# Designing a minibinder against a macroglobulin domain-containing protein

The target is a macroglobulin domain-containing protein from an Actinomycetota bacterium, and the sequence used may be just one domain of it. The site is an exposed strand with its neighbouring strands and loops, offering backbone, greasy side chains and a few charges.

Target sequence: MAKKKPILQYVIMCDDVAVYQDSNKVAILGVFEQIYVEKFPAVHPKLWLLSRFTDGQGNFNTQTKIFNPEGQSIFESDKVNFELAETEVSYNINGQLVGLPLDEEGTYWVETYLEEELVNRIPFQARLTPKQEPEQNETTYH

Starting binder, 84 residues: MSEFELEEKVVEKFLEAYDRGENQKVLFIDDDGNVISVEFDAEERELSVFFNGDQIETFEDLSREELKEEARRIVREILEYMDR

Structure prediction before any mutation:
């Protein structure tokens, strides 16, 4: 039986996931590319990462890592083993990240590895919540 | 989660976004990996529906009540599609 490396169909970051009926049907609530915090360092309380591998055959492992703007690892998942019995089969990963440390403002990178090889890299921004200037004479933003 | 509970949760997400003046995006993914995107643009008060990136519906200049009604109908239709 020939082994075929799957493709990564998507990687999505979001606020929440609702799975209904079967595990293959999901609603993804609040897709985002930016996280706002009051100050750094911060801890982001919850996010979801969803990935789908398809068009492969064999046994594989996958791992997700997240890096801060300085290139330092702030999160590494356990390696997950999965099997694709045939190319029509897909593997879905729905992972909740609780308490993600955000130590500085800037661009963070979510990296997906398949068989220890980097196969996908997507960014998100961590930024300070916009502040009202103390010396403004108008109160439009109070 | 039941379909009614999911419908209410999604509609609430859009109403919260409307009230806060924030954009919002909800995705539904079926068994084959087809993606239906429902997107709210707060600046235009616009609700749009995409099937695999192709816009299939759009509603502009919505009031809060119009957003509630259209979002509920859209979600219900999507969930019925996904049940087939």

None of these binders has been made or tested, so all structures and outcomes are computed predictions.

At the start, the binder's strand 1 pairs with the backbone of target Val26, Ile28, Gly30 and Val31, while helix 1 forms salt bridges with target Asp15 and Asp16. Each variant is compared with the working design, the best so far. Mutations are always in the binder, and target residues are marked as such.

## Strand 1 and its neighbours

The first variant changes lysine 25 to methionine, valine 26 to phenylalanine and aspartate 30 to glutamine. Lys25 pairs with the backbone of target Gly30 and Val31, Val26 rests on target Leu29, and Asp30 grazes target Arg52. Predicted affinity is compromised. No reliable pose emerges, though a bulky ring could plausibly crowd the paired strands.

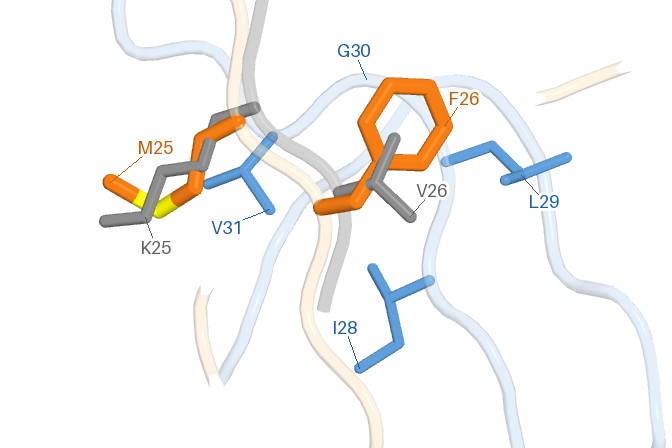
Lysine 25 to methionine and valine 26 to phenylalanine near target Ile28 to Val31, with old side chains gray, new ones orange and target residues blue. Throughout, dashed lines are the polar contacts of just the one model drawn; some don't hold up in repeat predictions, and the text doesn't count them.

Next come leucine 6 to valine, leucine 27 to alanine, phenylalanine 28 to arginine and aspartate 32 to serine. Leu6 contacts target Tyr20 and Ala27, Leu27 covers target Ile12, Ile28 and Val31, Phe28 sits on target Ala27, and Asp32 skims target Gln9 and Arg52. Against the working design, this is predicted to be weaker. The model cannot place it confidently, perhaps because so much hydrophobic surface goes at once.

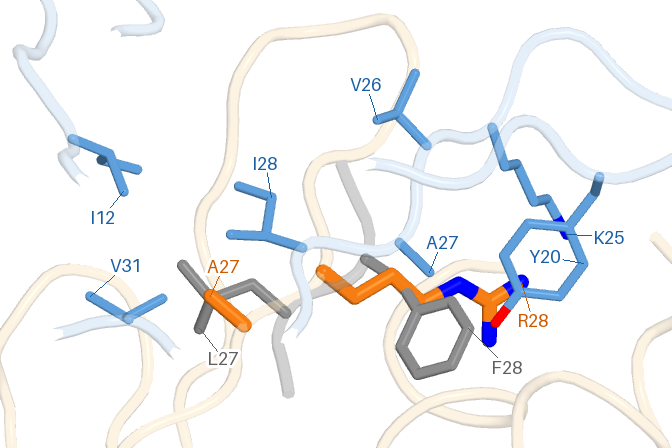
Leucine 27 to alanine and phenylalanine 28 to arginine, with target Ile12, Ala27, Ile28 and Val31.

Another variant takes isoleucine 29 to leucine and leucine 79 to valine. Ile29 pairs with target Val26 and packs against it and target Tyr10 and Ile28, while Leu79 touches target Tyr20. Predicted binding is about the same. Leu29 loses only the packing on target Val26, and Val79 still reaches the tyrosine, so similar aliphatic side chains seem acceptable.

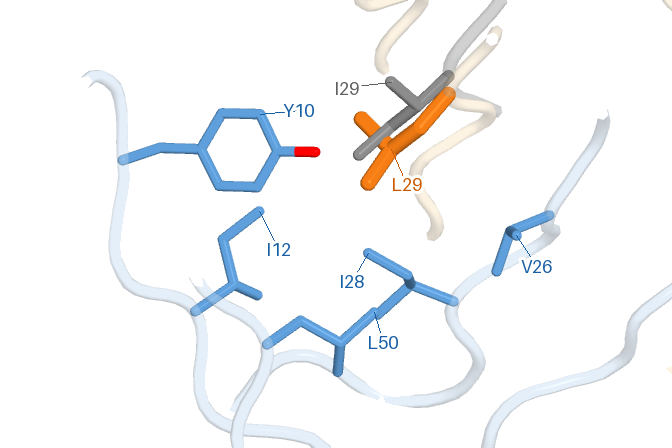
Isoleucine 29 to leucine among target Tyr10, Val26 and Ile28.

## The N-terminus and the loop after strand 1

Now the binder is altered by methionine 1 to leucine, lysine 9 to isoleucine, aspartate 31 to leucine and aspartate 32 to glutamate. Met1 touches target Ala18, and Lys9 bridges to target Asp16 and leans on target Leu29. Asp31 lies against target Lys25 and hydrogen-bonds through its backbone to target Arg52, which Asp32 grazes. The modelled grip loosens. The pose is uncertain, but losing the charges at 9 and 31 is a reasonable suspect.

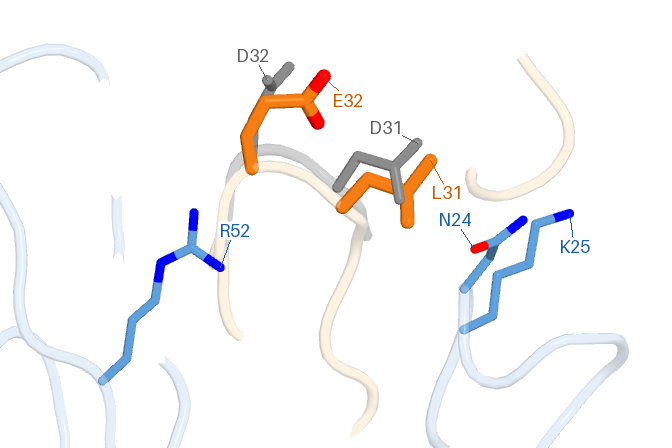
Aspartate 31 to leucine and aspartate 32 to glutamate near target Asn24, Lys25 and Arg52.

The next pair is methionine 1 to proline and phenylalanine 59 to histidine. Met1 rests on target Ala18, while Phe59, in strand 4, has no lasting target contact. Predicted affinity improves greatly, and this becomes the working design.

Pro1 only brushes the alanine and His59 stays clear of the target, so their own contacts don't explain the gain. The binder seems to reseat: Val10 and Lys13 now pack on target Leu29, and Asp31 hydrogen-bonds to the backbone of target Asn24. Meanwhile, Val26 loses its packing on target Leu29, as do Glu3 and Leu79 on target Tyr20.

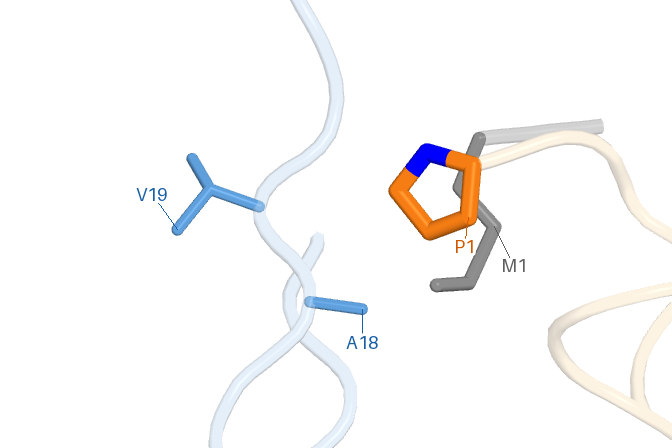
Methionine 1 to proline beside target Ala18 and Val19.

Lysine 25 to glutamine then comes with methionine 82 to arginine. Lys25 pairs with target Gly30 and Val31 and packs on the valine, while Met82 lies against target Lys25 and makes a backbone hydrogen bond to it. The variant is predicted to be far weaker than the working design. No dependable pose is found. Arg82 would put a positive charge beside the target's lysine, although Gln25 may also contribute.

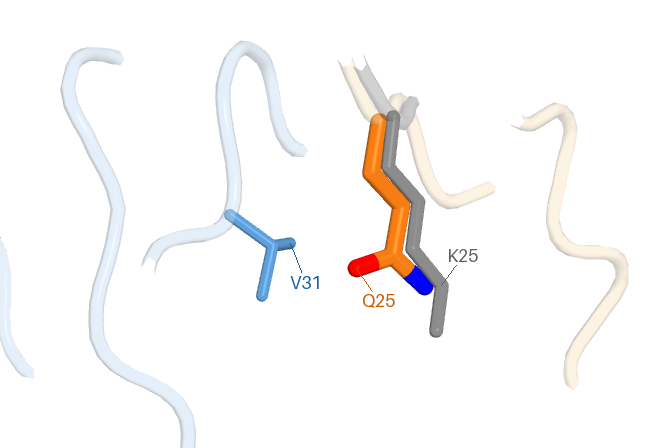
Lysine 25 to glutamine beside target Val31.

The following variant combines glutamate 22 to aspartate, phenylalanine 28 to methionine and aspartate 31 to methionine. Glu22 has no regular partner, Phe28 sits on target Ala27, and Asp31 engages target Asn24 and Lys25. Computed binding is much weaker. Met28 keeps its contact, but Met31 trades both partners for a backbone bond to target Arg52. Lys13 also leaves target Leu29, and gains elsewhere, including a salt bridge from Asp83 to target Lys25, don't compensate. This suggests that the loop prefers a short polar residue at 31.

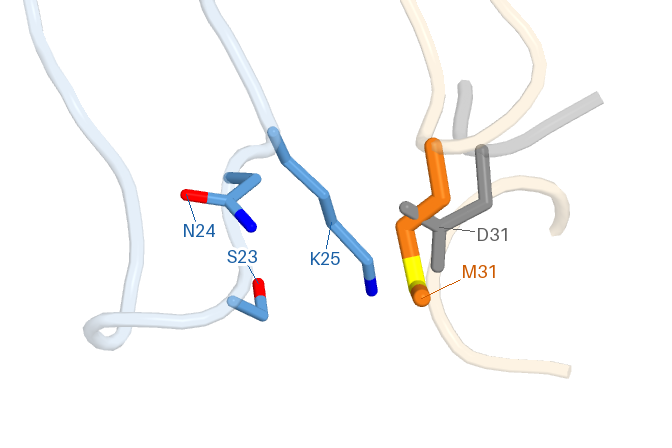
Aspartate 31 to methionine near target Ser23, Asn24 and Lys25.

## Helix 1 and the start of strand 2

Here the mutations are lysine 13 to arginine, glycine 33 to asparagine and leucine 79 to glutamine. Lys13 bridges to target Asp15 and packs on target Leu29, while Gly33 and Leu79 only skim target Gln9 and Tyr20, respectively. The predicted grip tightens, and all three carry forward.

Arg13 keeps both contacts and adds packing on target Asp15. Asn33 packs against and hydrogen-bonds to target Gln9 and Arg52, Gln79 hydrogen-bonds to target Tyr20, and Gln24 gains a bond to the backbone of target Gly30. The amides probably suit these polar edges, but the credit can't be divided.

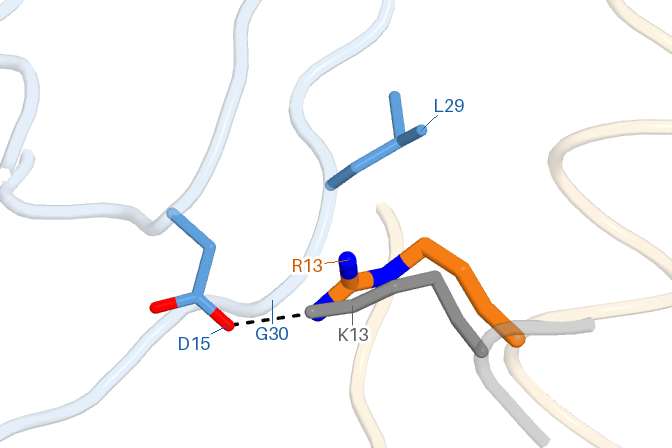
Lysine 13 to arginine with target Asp15, Leu29 and Gly30.

Then come leucine 6 to aspartate, lysine 25 to arginine and aspartate 30 to serine. Leu6 covers target Ala18, Tyr20 and Ala27, Lys25 pairs with target Gly30 and Val31, and the backbone of Asp30 bonds to target Arg52. Predicted affinity is badly compromised. Arg25 preserves the lysine's contacts, but Asp6 hardly reaches its patch and Ser30 loses the bond. A carboxylate on that nonpolar surface is the likeliest problem.

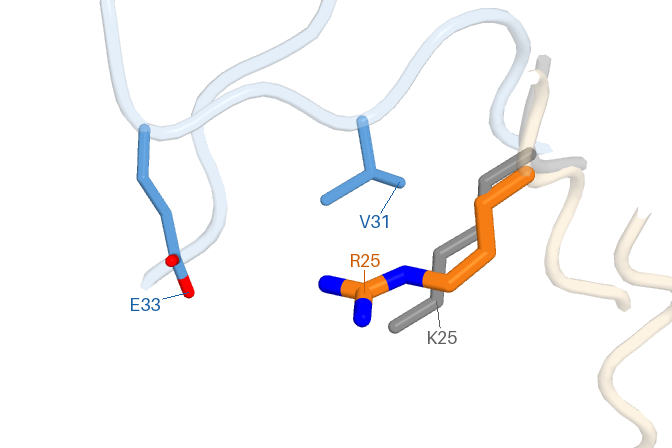
Lysine 25 to arginine near target Val31 and Glu33.

Another variant changes lysine 9 to phenylalanine, aspartate 31 to phenylalanine and asparagine 33 to aspartate. Lys9 contacts target Asp16 and Leu29, Asp31 holds target Asn24 and Lys25, and Asn33 bonds to target Gln9 and Arg52. Compared with the working design, it is predicted to be far weaker. There is no trustworthy pose to inspect, but neither ring could supply the polar side-chain bond it displaces.

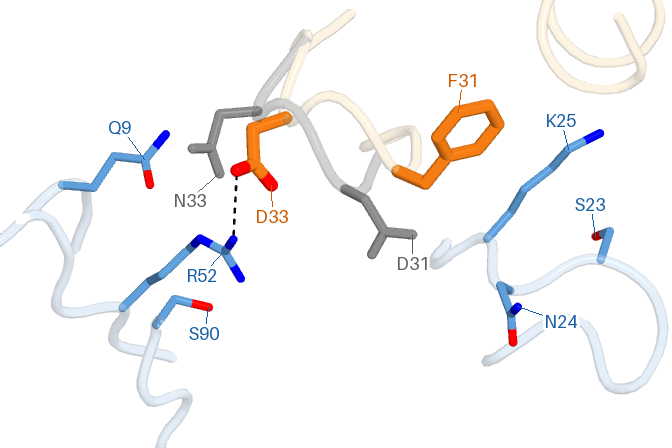
Asparagine 33 to aspartate and aspartate 31 to phenylalanine, with target Gln9, Asn24, Lys25 and Arg52.

The next set is proline 1 to valine, arginine 13 to histidine, glutamine 24 to glutamate and asparagine 33 to glutamine. Pro1 touches target Ala18, Arg13 contacts target Asp15 and Leu29, Gln24 bonds to target Gly30, and Asn33 to target Gln9 and Arg52. Predicted binding is weaker. Val1 keeps its contact, but His13 loses the salt bridge, Glu24 puts a like charge near target Asp15, and Gln33 only packs on target Arg52. Poorer charge matching and lost hydrogen bonds probably both matter.

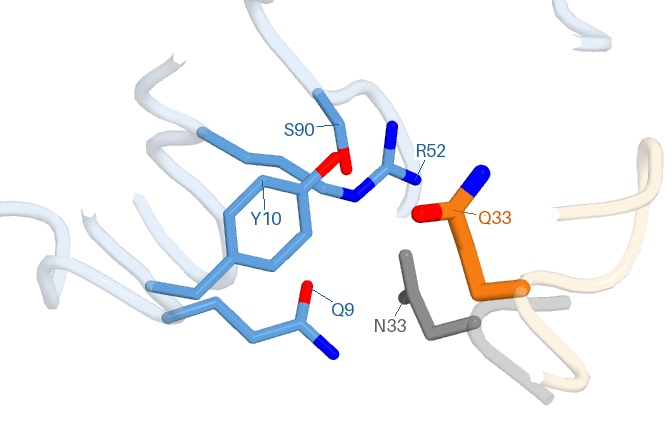
Asparagine 33 to glutamine near target Gln9, Tyr10 and Arg52.

Arginine 13 to histidine appears again, now with aspartate 30 to glutamine and asparagine 33 to leucine. Arg13 bridges to target Asp15, while Asp30's backbone and Asn33 both bond to target Arg52. The modelled grip loosens sharply. No convincing pose results, though histidine is mostly uncharged and leucine's side chain cannot hydrogen-bond, so two polar anchors may be lost together.

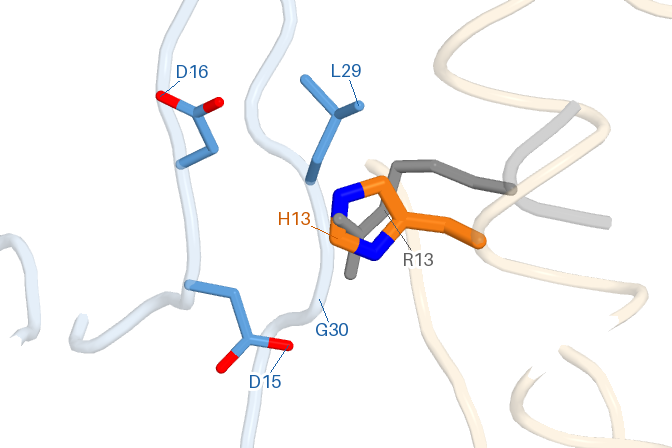
Arginine 13 to histidine with target Asp15, Asp16 and Leu29.

## The rim and the paired strand

At the chain ends, a variant changes serine 2 to asparagine and arginine 84 to glutamine. Ser2 has no persistent contact, and Arg84 bonds through its backbone to target Lys25. Predicted affinity is essentially unaltered, so the working design stays. Asn2 remains free and Gln84 just grazes the lysine, suggesting that this terminal bond matters little.

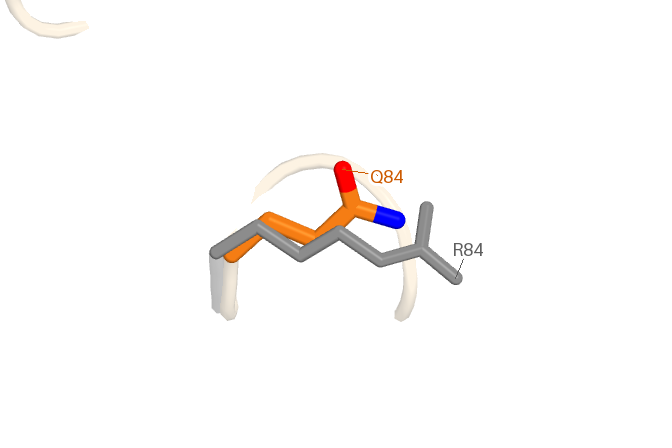
Arginine 84 to glutamine, with no target residue close enough to draw.

Lysine 9 to alanine and arginine 13 to aspartate come next. The old residues bridge to target Asp16 and Asp15, respectively, and both pack on target Leu29. This variant is computed to be weaker than the working design. Both bridges vanish, the short replacements scarcely reach the leucine, and the bonds from Gln24 and Asp30 also go. The helix apparently benefits from long, positive side chains here.

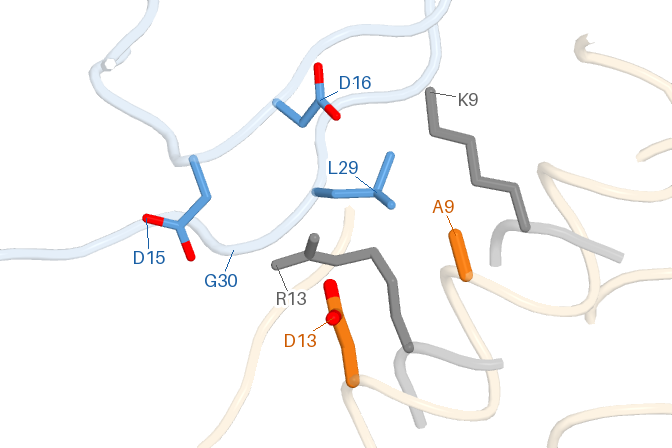
Arginine 13 to aspartate and lysine 9 to alanine opposite target Asp15, Asp16 and Leu29.

A further variant has glutamate 16 to glutamine, glutamine 24 to tyrosine, valine 38 to isoleucine and arginine 84 to glutamine. Glu16 and Val38 make no consistent target contact, while Gln24 bonds to the backbone of target Gly30 and Arg84 to target Lys25. Predicted binding is stronger, and this becomes the working design.

Tyr24 keeps the hydrogen bond and adds packing on the glycine, whose lack of a side chain leaves room for a ring. That is a plausible cause, though it isn't isolated. Gln16 and Ile38 stay out of contact, Gln84 only brushes the lysine, and Arg13 gives up its bridge to target Asp15.

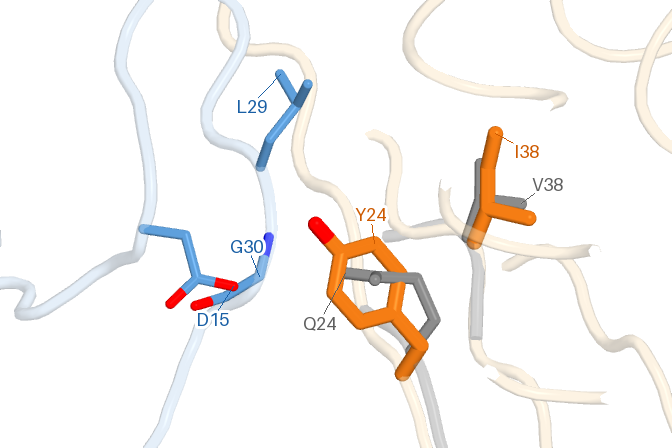
Glutamine 24 to tyrosine and valine 38 to isoleucine, with target Asp15, Leu29 and Gly30.

The binder is then altered by leucine 27 to arginine and glutamine 84 to asparagine. Leu27 pairs with target Ile28 and packs on it and target Val31, while Gln84 skims target Lys25. The predicted grip stays much as it was, and neither mutation is kept. Arg27 makes the same contacts, probably using its aliphatic stem in place of leucine. Asn84 has no steady partner, and binder Lys25 stops packing on target Val31.

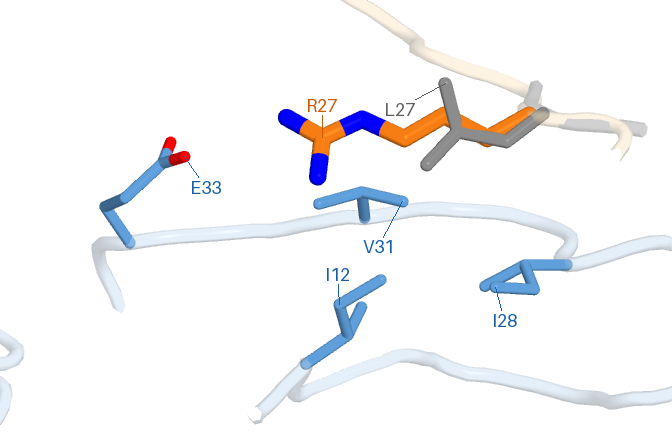
Leucine 27 to arginine with target Ile12, Ile28, Val31 and Glu33.

## What this target wants from a binder

The best design overall carries Pro1, Arg13, Gln16, Tyr24, Asn33, Ile38, His59, Gln79 and Gln84. It has a confidently modelled interface and is predicted to bind far better than the start.

Final sequence: PSEFELEEKVVERFLQAYDRGENYKVLFIDDDNNVISIEFDAEERELSVFFNGDQIETHEDLSREELKEEARRIVREIQEYMDQ

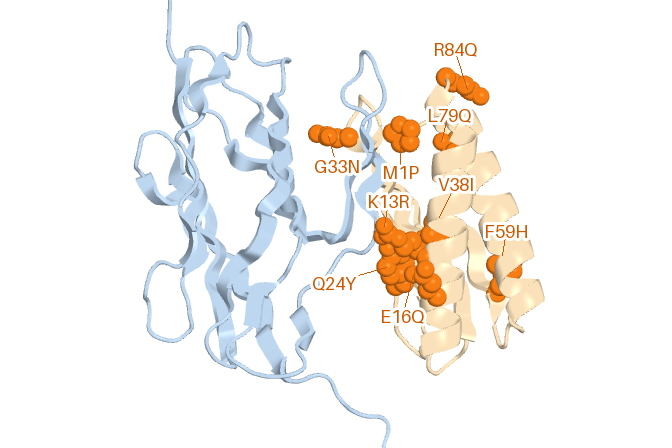
The final complex, with the target pale blue, the binder pale orange and side chains that differ from the start as orange spheres.

The predictions favor a binder strand that pairs through positions 25, 27 and 29 with target Val26 to Val31. Position 27 seems to need enough carbon to cover target Ile28 and Val31, from leucine or even arginine, and 29 accepts isoleucine or leucine. Hydrophobic Leu6 and Phe28 cover target Ala27, while Val10 and Val26 meet target Leu29.

On helix 1, they favor long, positive side chains at 9 and 13, which in the best design both lie across target Leu29 and bridge to target Asp16. Around the rim, they favor Tyr24 on target Gly30, Asp31 at target Asn24, Asn33 at target Gln9 and Arg52, Gln79 at target Tyr20, and Met82 against target Tyr20 and Lys25.

They disfavor acids at 6, 13 and 24, greasy replacements at 9, 31 and 33, and possibly arginine at 82. Since every variant changes several residues, these preferences are inferences from combinations.